The site on this target, a polymerase beta nucleotidyltransferase domain-containing protein from Bacillota, posed a mixed chemical problem. Aromatic and small nonpolar residues lay across a helix, nearby loops and a strand, interspersed with charged side chains. A binder had to cover the greasy surface while accommodating those charges and the strand's polar backbone.

The target sequence was: MNTLTKSNKMIVKQIRERMELFESFEQVYLFGSVLNFSTTYNDIDILIIYKEYSSEIGEQFKIIAEELGKVCGSFIDLTALSVEEEKDVVFLKKLKSHYLQMK

The starting binder was a nanobody, numbered here sequentially along its chain: EVQLQESGGGLVQAGGSLRLSCAASGSISGFKAMGWYRQAPGKQREVVAVIIPGDSTIYVDSVKGRFTISRDNAKNTVYLQMNSLKPEDTAVYYCNVSKSLSFGSGEWGKGTLVTVSS

All structures were computed, and each change in binding was judged by how a structure predictor scored the interface, with no laboratory measurement.

At the start, the binder's CDR2 lay along the target helix bearing G58, F61 and K62, while CDR3 reached the strand around L78 to A80. Binder K32 and K64 formed salt bridges with target E85 and E66, respectively. This design served as the initial running best.

The first variant combined K32->L in CDR1 with L101->R in CDR3 and was predicted to be severely damaging. Binder K32 had paired with target E85, while L101 had rested against target F61 and A80 and made a backbone hydrogen bond with A80. The variant could not be placed reliably, so its new contacts were unknown. Either losing the salt bridge or putting a charge on nonpolar surface could have been responsible.

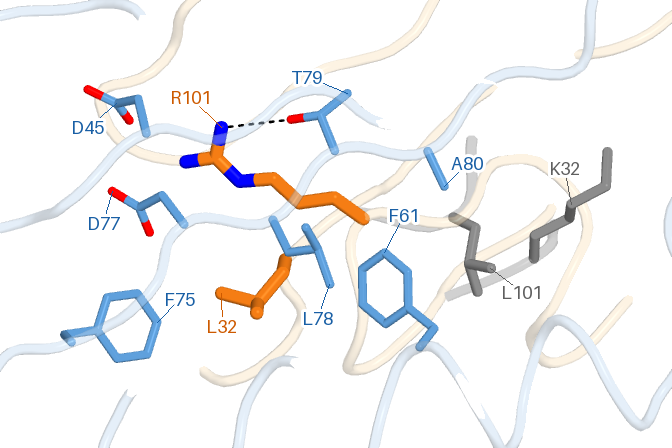
L101->R and K32->L are shown with target F61, D77 and A80, with old side chains in gray, new ones in orange and target residues in blue. Dashes in these pictures mark polar contacts in a single prediction; the discussion ignores those that don't recur across predictions.

I52->N, in CDR2, was far inferior to the running best by the score. The isoleucine had lain against target G58, where the absence of a side chain leaves the helix surface exposed. A polar amide was probably a poor cover for that spot.

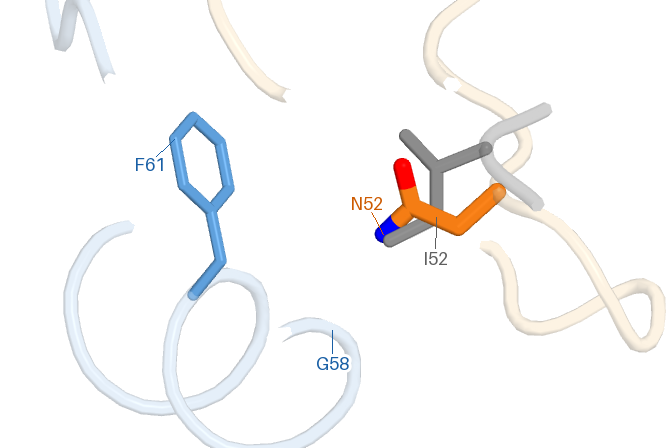
I52->N is shown beside target G58 and F61.

Together, S102->Y and F103->L in CDR3 were predicted to destabilize the complex greatly. Binder S102 had touched target T79, and F103 had nestled among target F61, A65, F75 and L78. Tyrosine may have crowded the strand, or leucine may have underfilled the aromatic ring's place; the pair could not distinguish these possibilities.

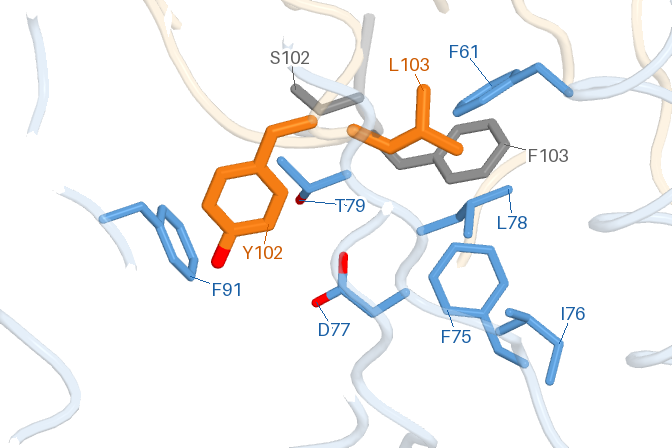
F103->L and S102->Y are overlaid on the earlier pose near target F61, F75, L78 and T79.

The CDR2 mutation I58->N was predicted to do heavy damage. Binder I58 had leaned on target F61 and K62. Lysine offers a hydrocarbon stem as well as a charge, so both neighbors plausibly suited a nonpolar partner better than an amide.

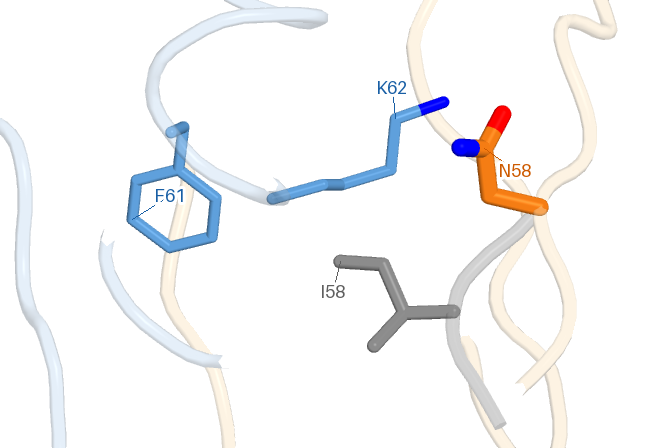
I58->N appears with target F61 and K62.

Pairing P53->E in CDR2 with L101->I in CDR3 was predicted to be advantageous. The glutamate kept the proline's contact with target Y53 and added a hydrogen bond to it involving the backbone. I101 retained the leucine's contacts with target F61 and A80, including the backbone hydrogen bond, and also reached target Y50 and Y53. Either the new bond or the wider aromatic packing could have helped, and both mutations entered the running best.

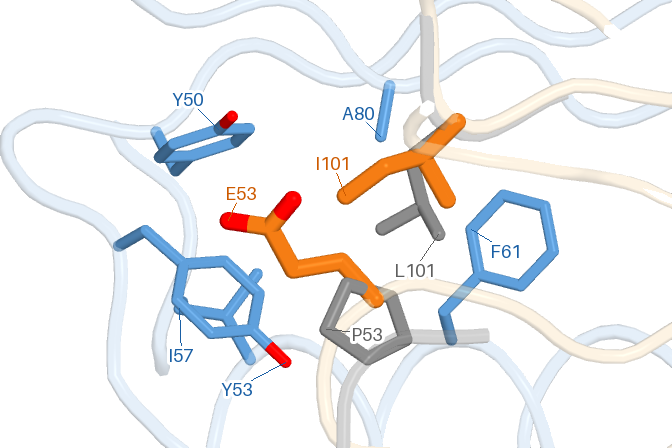
L101->I and P53->E are shown among target Y50, Y53, F61 and A80.

A variant with G54->S and S56->V, both in CDR2, was much inferior by the score. Binder G54 had only grazed target Y53, and S56 had been at the fringe of target G58 and E59. Such faint contacts did not explain the loss, and the model offered no dependable new arrangement to inspect.

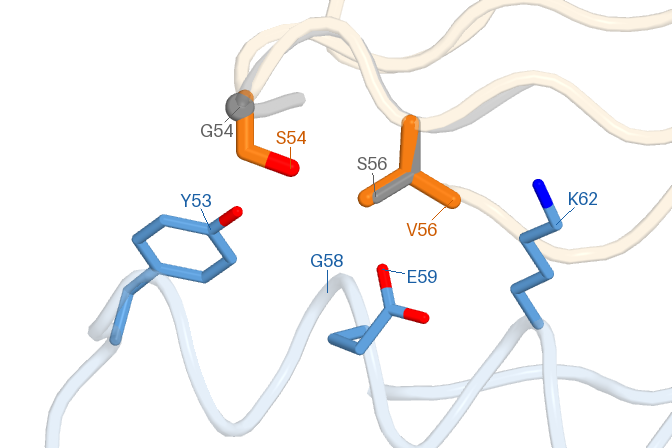
S56->V and G54->S are overlaid on the earlier pose near target Y53, G58, E59 and K62.

F103->S was predicted to be strongly destabilizing. In the running best, this binder ring lay against target F61, A65, F75 and D77. A small, polar serine would presumably have left that largely hydrophobic hollow unfilled.

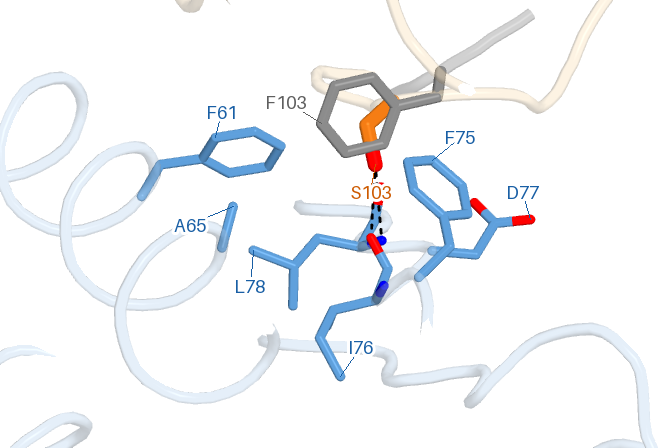
F103->S is shown with target F61, A65, F75 and D77.

The CDR3 pair I101->P and F103->Q fell far below the running best by the score. Proline lacks the backbone NH that may have served the hydrogen bond to target A80, and it could also have altered the packing on target Y50, Y53 and F61. Glutamine replaced the ring beside target F75 with a polar group. Either change might have been enough.

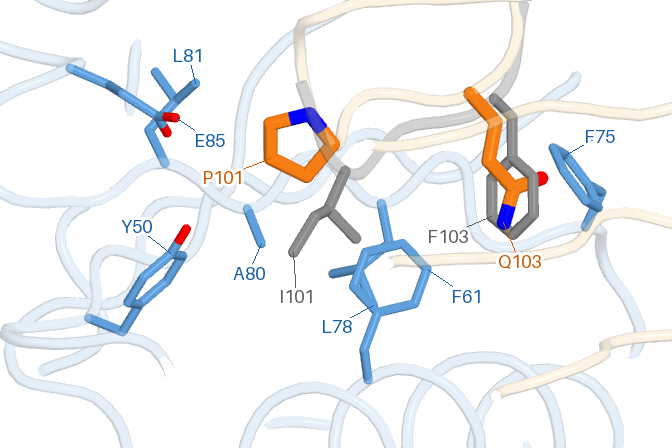
I101->P and F103->Q are overlaid on the earlier pose near target Y50, F61, F75 and A80.

With S56->Y alone, the prediction was severe damage. The serine had made little contact with target G58 and E59, so there was little to lose. More likely, a large, rigid ring did not fit so close to the helix.

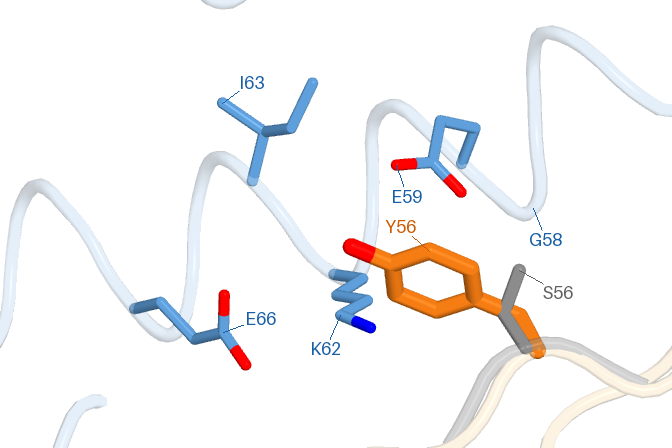
S56->Y is overlaid on the earlier pose beside target G58, E59 and K62.

I52->A with I101->V was predicted to destabilize the complex substantially. Binder I52 had by then been covering target G58 and F61, and I101 had spanned target Y50, Y53, F61 and A80. Both replacements were nonpolar but shorter, suggesting that reach mattered at one or both positions.

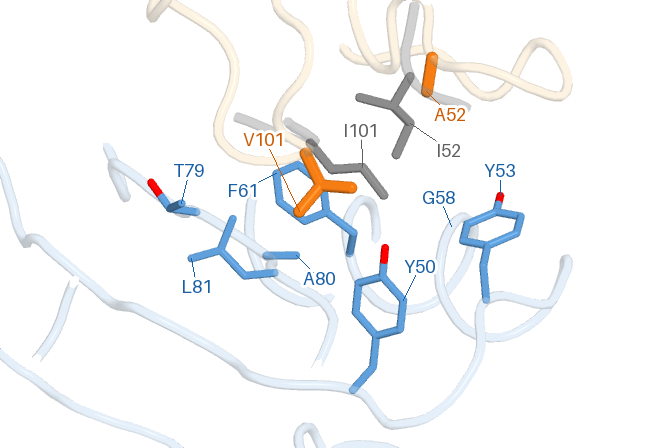
I101->V and I52->A are overlaid on the earlier pose among target Y50, Y53, G58 and F61.

G54->V was predicted to be highly damaging. The glycine's glancing contact with target Y53 offered little explanation. A branched side chain may have lacked room, or the loop may have needed a backbone bend that glycine adopts easily.

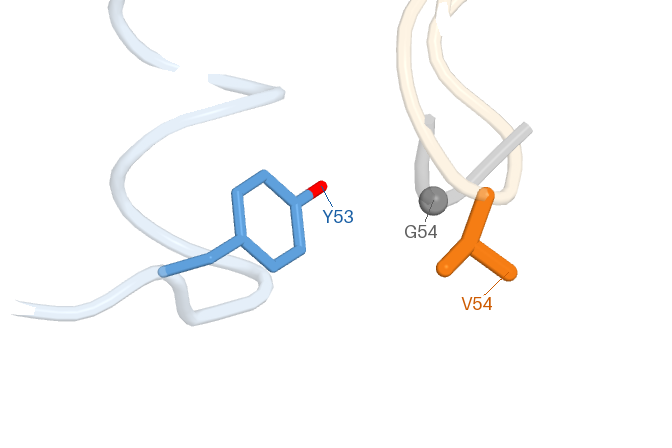
G54->V is overlaid on the earlier pose next to target Y53.

By the score, I58->T was greatly inferior. Threonine kept the isoleucine's branching but offered target F61 and K62 a shorter side chain with a hydroxyl. Along with the asparagine result, this pointed to a need for nonpolar bulk.

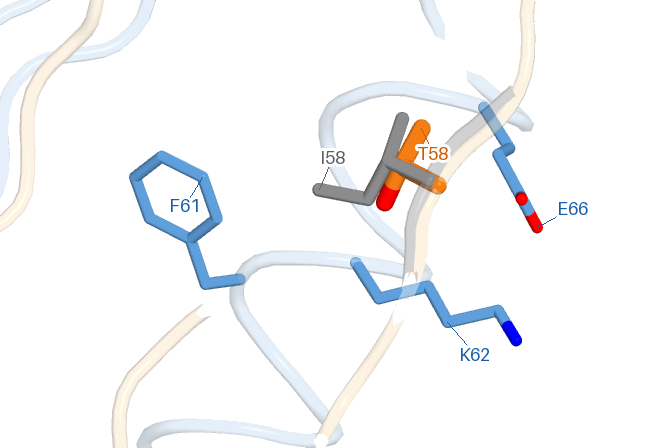
I58->T is overlaid on the earlier pose near target F61, K62 and E66.

G54->A was predicted to destabilize the complex sharply. It added only a methyl group where the binder had skimmed target Y53. Since every replacement tried here had fared badly, the position probably required glycine's flexibility or its minimal size.

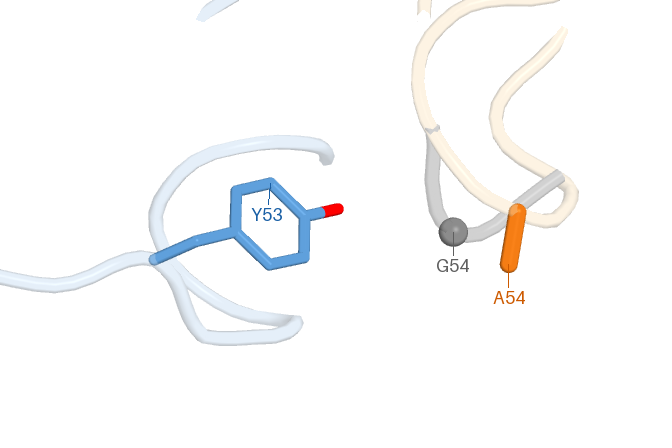
G54->A is overlaid on the earlier pose with target Y53.

S56->I was predicted to stabilize the complex and was carried into the running best. Where serine had scarcely met target G58 and E59, isoleucine packed against both and extended to target K62. It seemed to cover the helix and the hydrocarbon stems of its charged residues without tyrosine's bulk. The earlier valine had arrived with G54->S, so its own effect remained unknown.

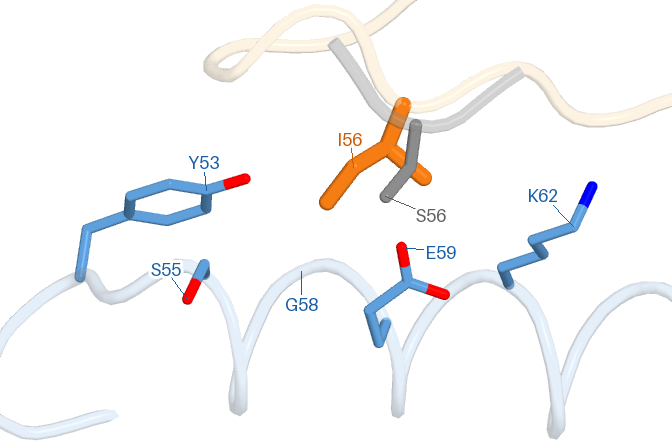
S56->I is shown with target G58, E59 and K62.

Combining I52->V with F103->R was predicted to be very damaging. Valine shortened the binder side chain lying over target G58 and F61, while arginine brought a charge to the ring's place among target A65, F75 and L78. The charge looked the harsher change, but neither mutation was tested alone.

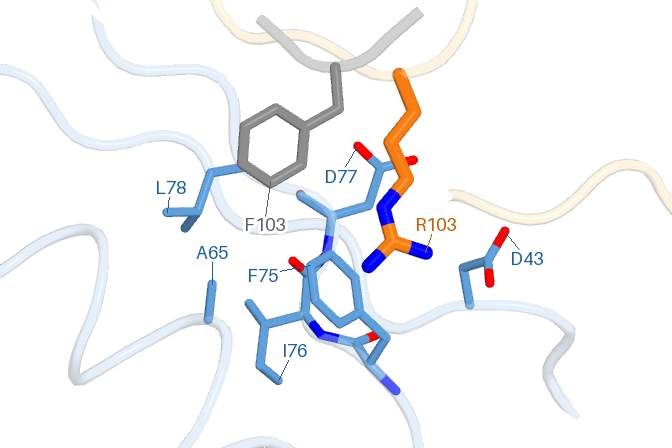
F103->R is overlaid on the earlier pose near target A65, F75, D77 and L78.

S102->Q ranked as far inferior by the score. The serine had sat against target T79, between the binder's hydrophobic I101 and F103. Glutamine, like the earlier tyrosine, was larger, so limited room along the strand was a plausible cause.

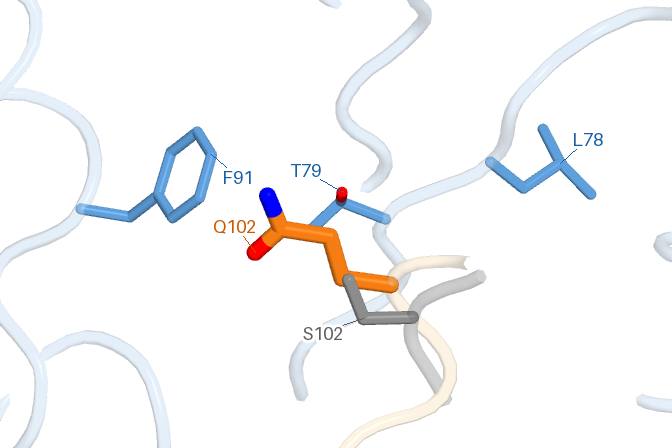
S102->Q is overlaid on the earlier pose beside target L78, T79 and F91.

For K32->R with the CDR2 mutation T57->I, the model predicted major destabilization. Arginine could in principle have kept the salt bridge to target E85, and isoleucine might have preserved the backbone hydrogen bond between binder T57 and target K62. The old contacts therefore gave no clear explanation, and no credible pose emerged to supply new ones.

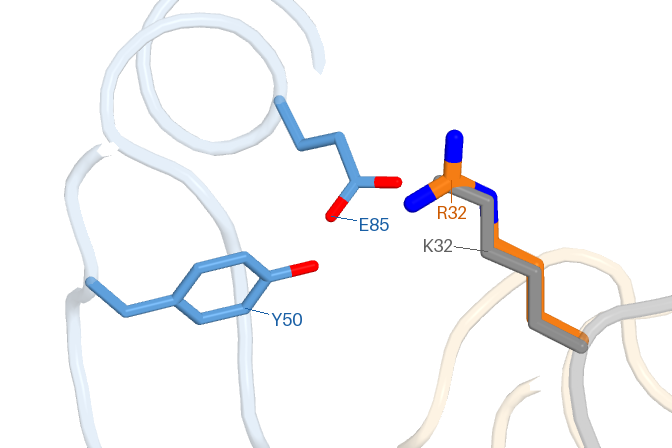
K32->R is overlaid on the earlier pose with target Y50 and E85.

E53->P, which restored the starting residue, was predicted to be seriously damaging. The glutamate had both packed against target Y53 and hydrogen-bonded to it, whereas the original proline had only packed. This showed that E53 mattered to the prediction alongside binder I56 and I101, though it did not reveal what L101->I had contributed.

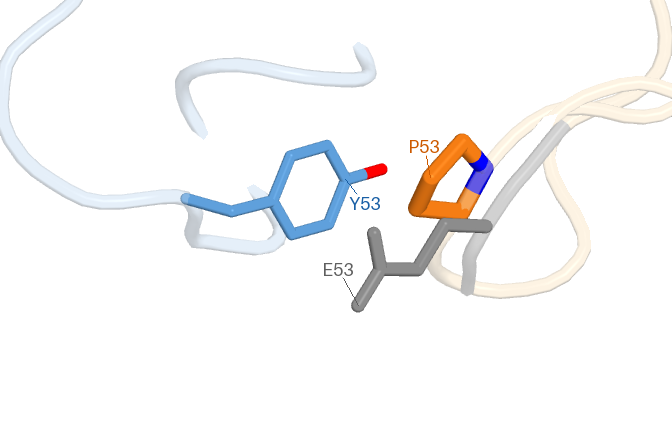
E53->P is overlaid on the earlier pose beside target Y53.

E53->S was also far inferior by the score. Serine has a backbone NH, so proline's lack of one could not account for both results. Glutamate's length or its carboxylate probably supported the interaction with target Y53.

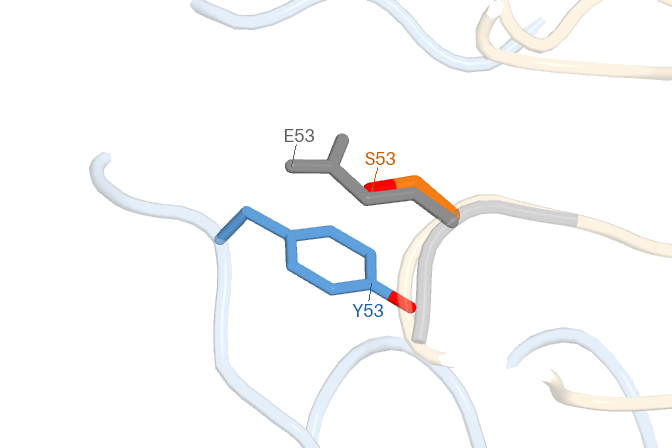
E53->S is overlaid on the earlier pose near target Y53.

The best design overall carried P53->E, S56->I and L101->I. It was far superior to the start by the score, and its interface was predicted with confidence.

Its sequence was: EVQLQESGGGLVQAGGSLRLSCAASGSISGFKAMGWYRQAPGKQREVVAVIIEGDITIYVDSVKGRFTISRDNAKNTVYLQMNSLKPEDTAVYYCNVSKSISFGSGEWGKGTLVTVSS

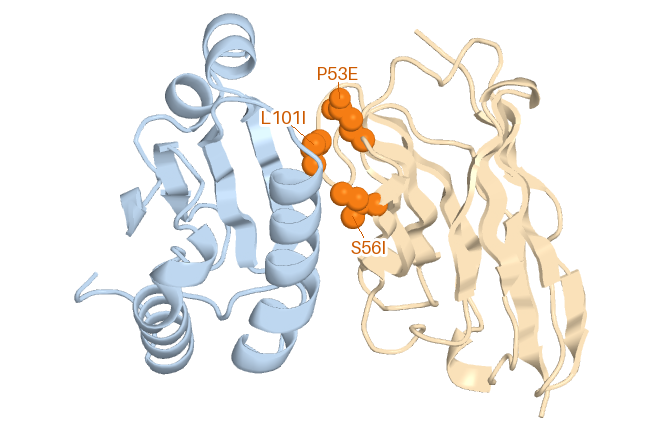
The whole final complex is shown with the target in pale blue, the binder in pale orange and the side chains that differ from the start as orange spheres.

The predictions favored closely fitted nonpolar side chains around target F61 and its helix. In the binder, that meant isoleucine at 52 over target G58 and F61, at 56 over G58, E59 and K62, and at 58 against F61 and K62. Binder F103 supplied an aromatic ring for target A65, F75 and L78. Binder I101 joined aromatic packing to a backbone hydrogen bond with target A80, although its advantage over leucine was never isolated.

The predictions also favored glutamate at binder 53 against target Y53, glycine at 54 and a small serine at 102. The salt bridges from binder K32 to target E85 and from binder K64 to target E66 persisted, as did binder T57's hydrogen bond to target K62 and binder V47's contact with target F75, but none was tested individually. The changes to avoid, on these predictions, were polar or smaller residues at binder 52, 58 and 103, proline or serine at 53, any side chain at 54, an aromatic ring at 56 and extra bulk at 102.